Mutational analysis of a minibinder against the N-terminal domain of NusA

The binder covered a largely helical surface on the N-terminal domain of NusA, a bacterial transcription factor. This surface combined nonpolar side chains with several basic ones, and the starting design, a 68-residue minibinder, lay against it with its first and third helices. All statements about binding were inferred from predicted structures, and neither structures nor outcomes were measured.

Target sequence: MNIDMAALHAIEADKGITVDVVVETIKSALLTAYRHTEGHEPDARIDIDRKTGVVKVIARQTDADGNLLHEWDDTPEGFGRIAATTARQVILQRLRDAENEKTYGEFAAHEATSSPE

Starting binder sequence: SSEAEAIIAFIQIFIKLLLDDSSPKTYSKVMAKMNAFRRKVKKEGKVTEKEIEEFLDEVIKELKKEAQ

Here is the predicted structure of the unmutated complex.
Amino acid sequence: MNIDMAALHAIEADKGITVDVVVETIKSALLTAYRHTEGHEPDARIDIDRKTGVVKVIARQTDADGNLLHEWDDTPEGFGRIAATTARQVILQRLRDAENEKTYGEFAAHEATSSPE
Amino acid sequence: SSEAEAIIAFIQIFIKLLLDDSSPKTYSKVMAKMNAFRRKVKKEGKVTEKEIEEFLDEVIKELKKEAQ
């Protein structure tokens, strides 16, 4: 599972949306999708290699004192298909948040500030 | 506008990610839909939430057909 990192950098250069913001949105969507799988570990994160765009779900186990016992790749088989419905919900929610919270809209709207048009 | 184009570019990155394990037939079909949607938005200079929702529903339908 790969993100097209070259496309992300092109969008940042052309549209002003930062790579970090896009990556964090993708991580949030994929983590939500992972947590809907029947065998998910409660302590997991999404790892995205910023050079290659390779995506993994990294599950971890800690002891009662919070010490790390081990980590492993828990990426579900067919994760893209599993994540599709959650991706829809996250995309629509981010569009609404951009209008209300100005996370993405602030970057896209800055070009329109001070314009009389 | 640049806002509409930014939203479509973001959606395209997500769609390509969701296609990772897809068959060549499904990949081609979804990418044809994506390219048509992108051209429409570029021509109109705007896009509505309803149009995005309808497009994503079409993509999800194609991805679910591939489940075996």
């Amino acid at each position: 599972m790969n993100i097209d990192m070259a496309a992300l950098h092109a969008i940042e250069a052309d549209k002003g949306i930062t790579v970090d913001v896009v990556v964090e949105t993708i991580k949030s969507a994929l983590l939500t999708a992972y947590r809907h799988t029947e065998g998910h570990e409660p302590d997991a994160r999404i790892d995205i290699d910023r050079k290659t765009g390779v995506v993994k779900v990294i599950a971890r186990q800690t002891d009662a004192d919070g010490n790390l016992l081990h980590e492993w790749d828990d990426t579900p088989e067919g994760f893209g298909r599993i994540a599709a419905t959650t991706a829809r919900q996250v995309i629509l929610q981010r569009l609404r948040d951009a209008e209300n919270e100005k996370t993405y809209g602030e970057f896209a709207a800055h070009e329109a500030t001070s314009s009389p048009e | 506008s640049s806002e509409a184009e930014a939203i479509i570019a973001f959606i395209q990155i997500f769609i390509k990610l969701l296609l990772d394990d897809s068959s060549p037939k499904t990949y081609s079909k979804v990418m044809a839909k994506m390219n048509a949607f992108r051209r429409k938005v570029k021509k109109e200079g705007k896009v509505t939430e309803k149009e995005i929702e309808e497009f994503l529903d079409e993509v999800i339908k194609e991805l679910k057909k591939e489940a075996q």

Initially, binder helix 1 ran along the target's amino-terminal region and reached its A87, I91 and L95, while helix 3 followed the target from A84 to R96. Each step applied a set of binder mutations to the reference, the best design up to that point, and was compared with it.

Step 1 introduced L17M and E53Y, and the predicted interaction was essentially undisturbed. In helix 1, the longer methionine kept the leucine's contacts with target M1, N2 and I3 and also reached I26 and L30. In helix 3, the tyrosine still lay against target R88 and L92 but could not retain the salt bridge to R88. Gain and loss may have cancelled, and the starting design remained the reference.

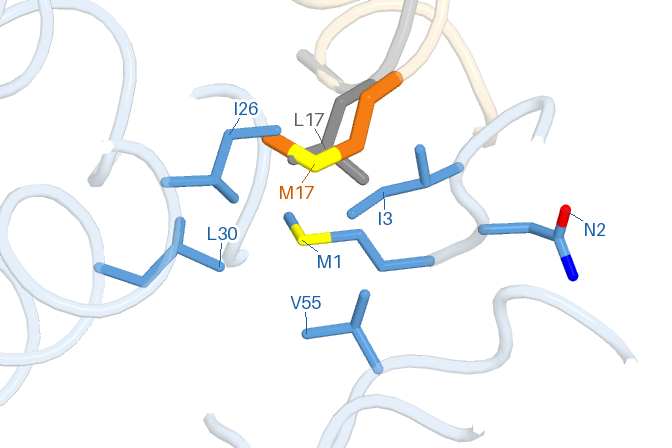
L17M near target M1, I3, I26 and L30, with the old side chain in gray, the new one in orange and target residues in blue. In every panel, a dashed line is a polar contact in that particular model; the text counts only contacts that most of the models share.

Step 2 paired E3R with I13P, giving what was probably a far better binder. The arginine only grazed target E111, where the glutamate had made no steady contact. The proline preserved packing on target L8 and I11 and added V22, while binder F10 gained target I17. Proline usually strains a helix, but here its compact ring may have allowed a closer fit. These modest contact changes did not fully explain the gain, and both mutations entered the reference.

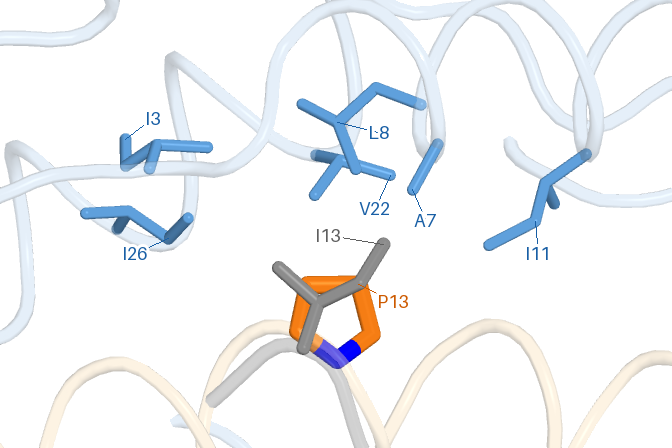
I13P with target L8, I11 and V22.

In step 3, R3M and I52V seemed to leave predicted affinity lower. The methionine packed on target E99 and Y104, but gave up a positive charge near acidic residues. The valine, in helix 3, met target L92 and L95 as isoleucine had, with less bulk. Either change could have been responsible, and neither was kept.

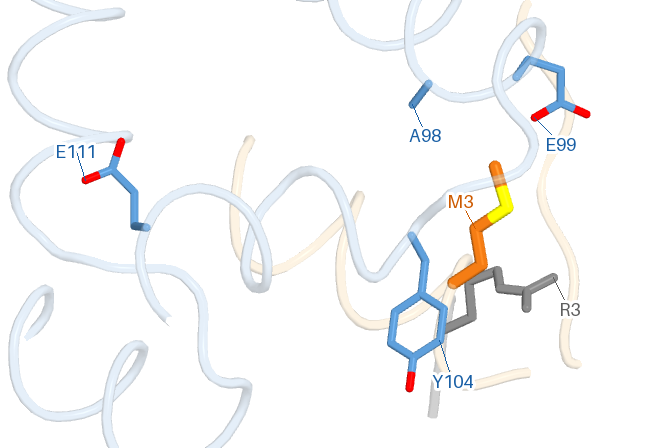
R3M with target E99, Y104 and E111.

With Q12E and E49L in place in step 4, the binder appeared to match the reference in predicted affinity. Binder position 12 made no steady contact in either form. In helix 3, L49 exchanged a salt bridge to target R96 for packing on L95, R96 and E99, plausibly an even trade. The reference was unchanged.

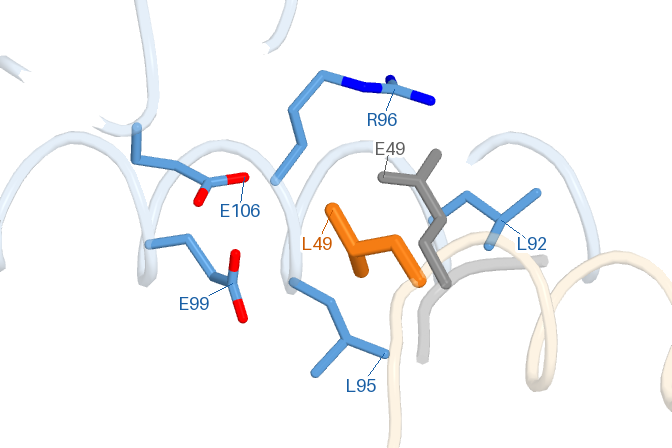
E49L with target L95, R96 and E99.

Due to F10Q, P13I, L17I and L63M in step 5, the modelled interaction was severely undermined. Binder F10 had contacted target I17, V22, T25, R94, L95 and F107. Glutamine kept only I17 and V22 and formed a hydrogen bond to R94, probably poor compensation for an aromatic ring in such nonpolar surroundings. Binder positions 13 and 17 lost target V22 and L30, respectively, position 63 remained peripheral, and the pose shifted. The set was discarded.

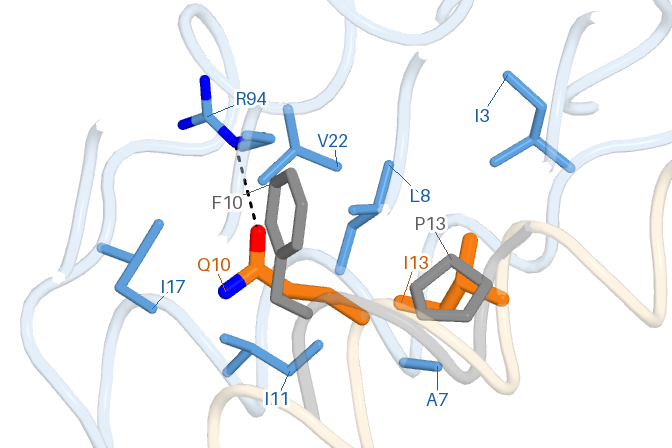
F10Q and P13I with target L8, I11, I17, V22 and R94.

Step 6, comprising L17A and D57I, probably produced a much worse binder. No reliable pose emerged, so only the former contacts could be interpreted. Alanine was presumably too short to replace leucine against target M1, I3, I26 and L30, and isoleucine could not reproduce the salt bridge from binder D57 to target R88. Both original residues were retained.

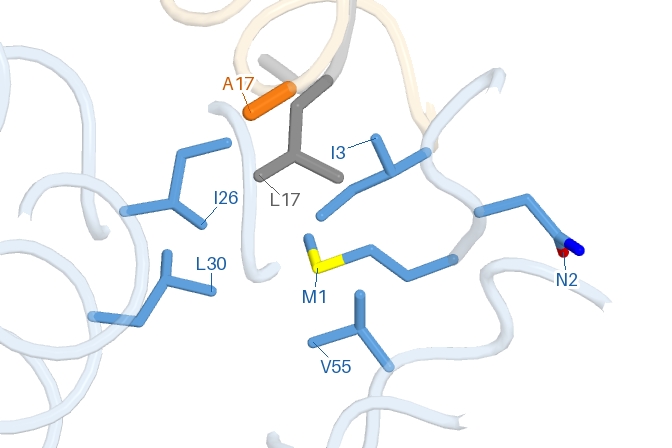
L17A, laid onto the reference pose, with target M1, I3, I26 and L30.

It seemed from step 7 that P13L, F14Y, I60L and L63I together lowered predicted affinity. The leucine at binder position 13 kept only target L8. The tyrosine left target T25 and I26 for A29, L30 and A87, though it still touched I91. In helix 3, L60 added target A87 and I63 settled on A84. Larger residues may have fitted poorly under helix 1, although no single cause was isolated, and the reference stood.

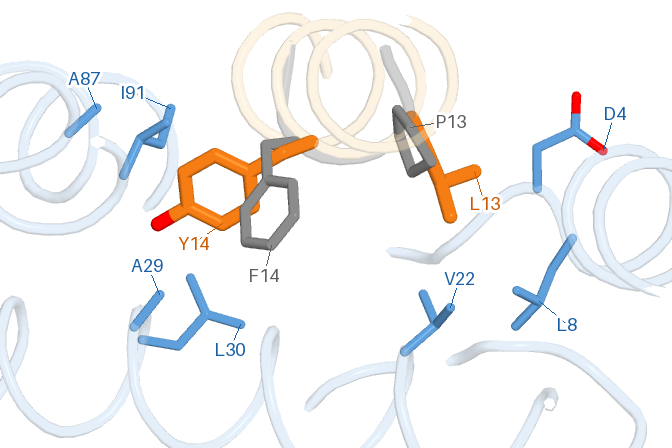
F14Y and P13L with target L8, A29, L30, A87 and I91.

Carrying I7Y and L56E, the binder of step 8 was predicted to fall far short of the reference, and it could not be placed with confidence. Binder I7 had rested on target L95 and F107, and L56 on target R88, I91 and L92. Tyrosine may have crowded the first site, while glutamate would have brought a charge against nonpolar side chains at the second. Neither was adopted.

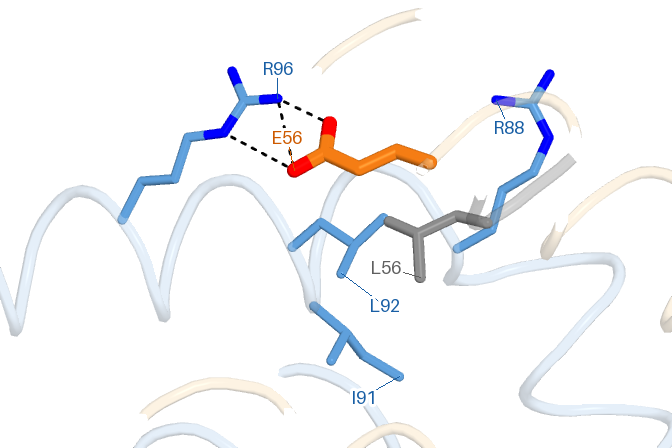
L56E with target R88, I91 and L92.

Owing to F14I and E49L in step 9, the predicted interaction was greatly reinforced. Isoleucine kept the phenylalanine's partners, target T25, I26 and I91, and its smaller volume may have let helix 1 settle, since binder F10 gained target V21 and L17 regained target N2. L49 again traded its salt bridge for packing on target L95 and R96. The neutral result of step 4 pointed toward F14I as the main contributor, although it was never tested alone. This design became the reference.

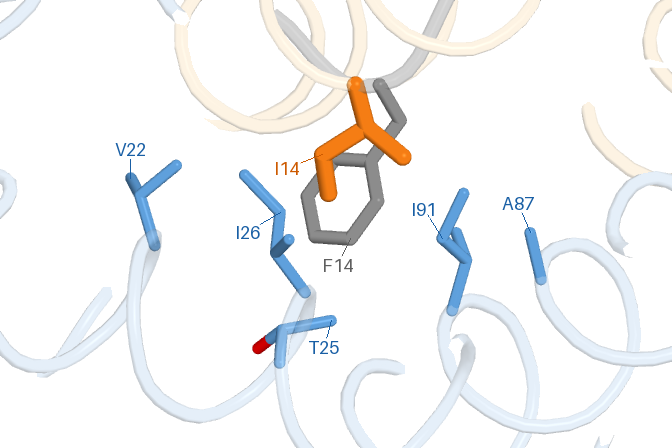
F14I with target T25, I26 and I91.

Step 10 combined R3Y, L18I, L56F and K64L, and the likely result was a far weaker binder. Binder L18 had spanned target G80, A83, A84 and A87, whereas isoleucine reached only A84, perhaps because branching near the backbone suited this shallow patch poorly. F56 lost target L92, Y3 moved to target Y104, and L64 made no steady contact. Binder F10 also lost target L95. All four mutations were dropped.

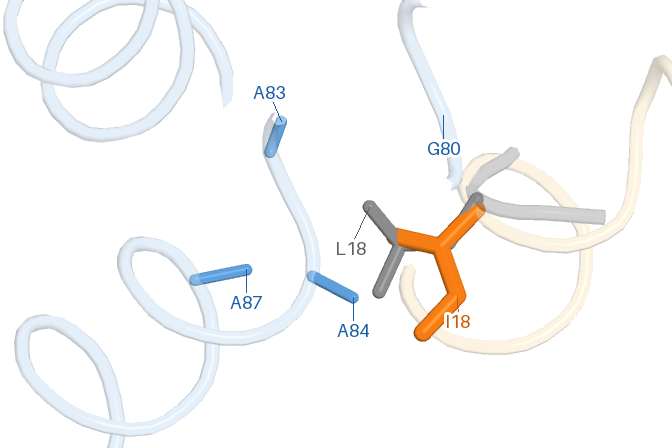
L18I with target G80, A83, A84 and A87.

In step 11, E53R and K64W seemed to leave expected affinity much lower, with no dependable pose. Binder E53 had formed a salt bridge with target R88, so an arginine there probably replaced attraction with repulsion. The tryptophan added bulk where lysine had only brushed target R81 and T85. The reference was kept.

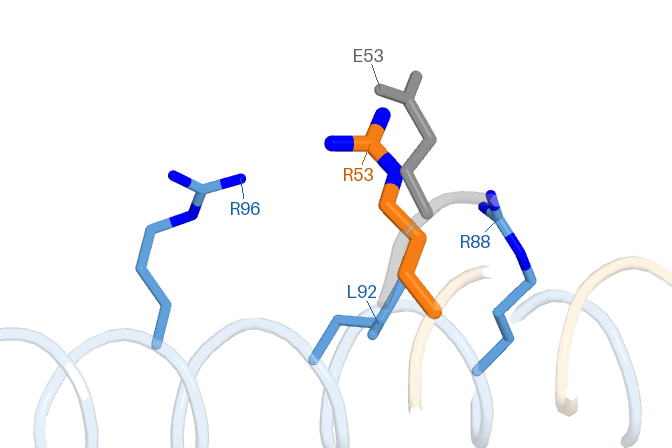
E53R with target R88, L92 and R96.

With I7D and E53Y in step 12, the binder was predicted to underperform the reference by a wide margin. The aspartate still touched target L95 but placed a negative charge close to target E99. The tyrosine again packed on target R88 and L92 without a salt bridge. Because E53Y had been tolerated in step 1, albeit in another background, I7D was the likelier cause. Neither was carried forward.

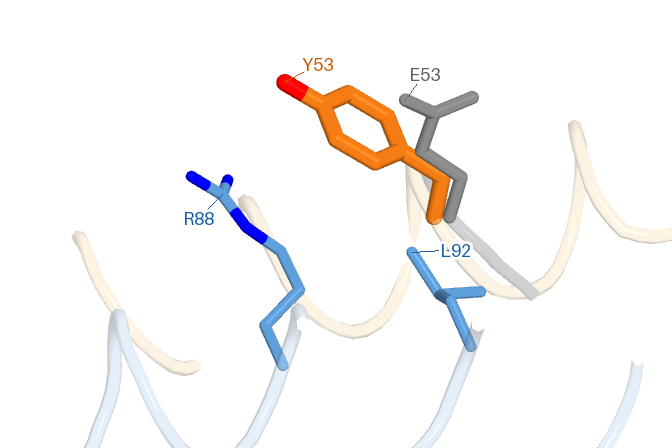
E53Y with target R88 and L92.

As a result of E5D, F10M, L17D and L49R in step 13, the computed interaction was sharply weakened, and no credible pose remained. The shorter D5 may have strained the salt bridge to target K15, and M10 removed a broadly contacting ring. D17 would have set a charge against target I3 and I26, and R49 a like charge beside target R96. These liabilities could not be separated, and the set was rejected.

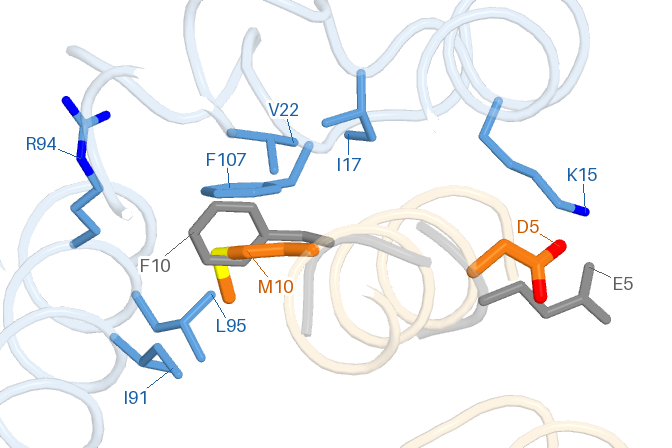
F10M and E5D, laid onto the reference pose, with target K15, I17, V22, L95 and F107.

Step 14 brought together D20S, I60V, L63I and E66D, probably yielding a better binder. In helix 3, V60 added target T85 to its contacts with A84 and R88, and I63 packed on target R81 and A84, which leucine had only skimmed. The serine stayed against target M1 but lost the hydrogen bond to its backbone, and binder position 66 made no steady contact. Closer seating of helix 3 was a plausible explanation, and all four joined the reference.

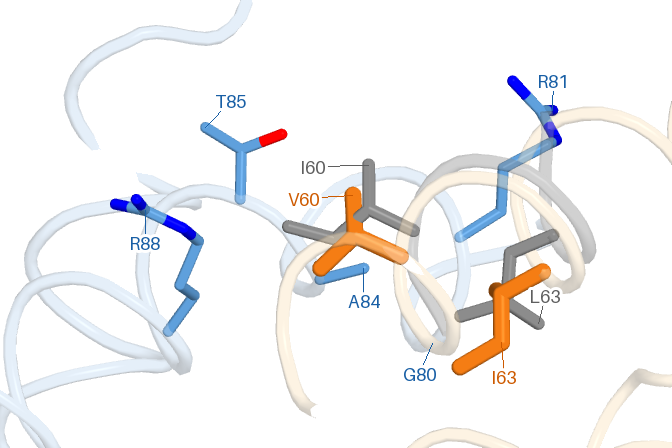
I60V and L63I with target R81, A84, T85 and R88.

It appeared in step 15 that F10L and K64S reduced predicted affinity. Where phenylalanine had reached target I17, V21, V22, T25, L95 and F107, leucine touched only V22, suggesting that nonpolar character without the ring's breadth was insufficient. Binder position 64 was marginal as either residue. The reference did not change.

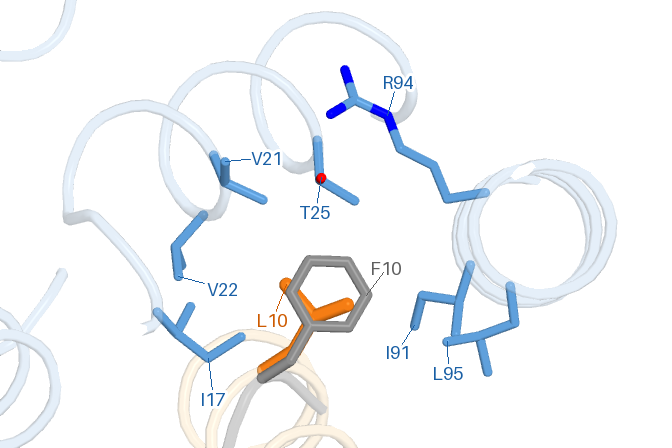
F10L with target I17, V21, V22, T25 and L95.

With R3F and D21P in step 16, the binder seemed to bind less well than the reference in the prediction. Binder R3 had lain loosely near target A98, E99, F107 and E111, whereas phenylalanine merely grazed A108. In the loop after helix 1, proline gave up packing on target G78, and binder L18 and S20 lost their packing on target G80 and M1, respectively. Lost charge or a stiffened loop may have contributed, and both mutations were discarded.

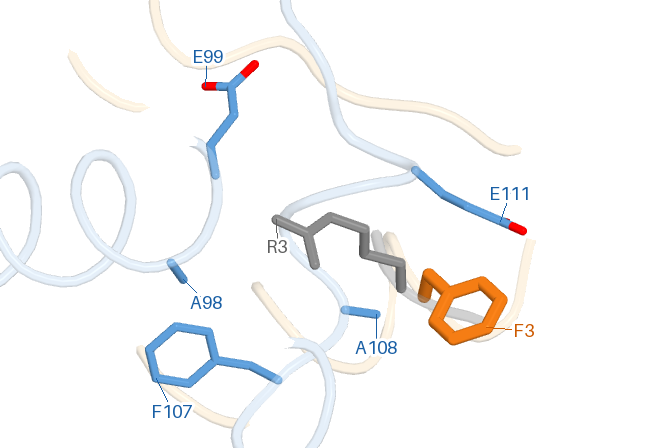
R3F with target E99, F107, A108 and E111.

The best design overall was that of step 14, carrying E3R, I13P, F14I, D20S, E49L, I60V, L63I and E66D. It had a confidently modelled interface and was predicted to bind far better than the starting design.

Final binder sequence: SSRAEAIIAFIQPIIKLLLSDSSPKTYSKVMAKMNAFRRKVKKEGKVTLKEIEEFLDEVVKEIKKDAQ

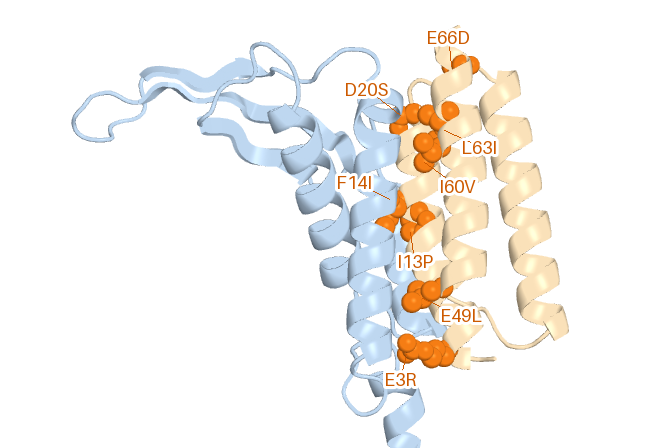
The final complex, with the target in pale blue, the binder in pale orange and side chains that differ from the start as orange spheres.

Because mutations always came in groups, the preferences at individual positions remained inferences. In binder helix 1, the predictions favored phenylalanine at 10 to span target V22, L95 and F107, compact proline at 13 against target L8 and I11, and isoleucine at 14 against target T25, I26 and I91. They also favored isoleucine at 7, leucine or methionine at 17 for the target's amino terminus, and leucine at 18 over its alanine-rich patch. In helix 3, they favored leucine at 56, valine at 60 and isoleucine at 63, with acidic residues at 53 and 57 facing target R88, while position 49 accepted glutamate or leucine. The changes to avoid, on these predictions, were charges at binder positions 7, 17 and 56, arginines facing target R88 or R96, larger residues at 13 and 14, and loss of the aromatic ring at 10 or the arginine at 3.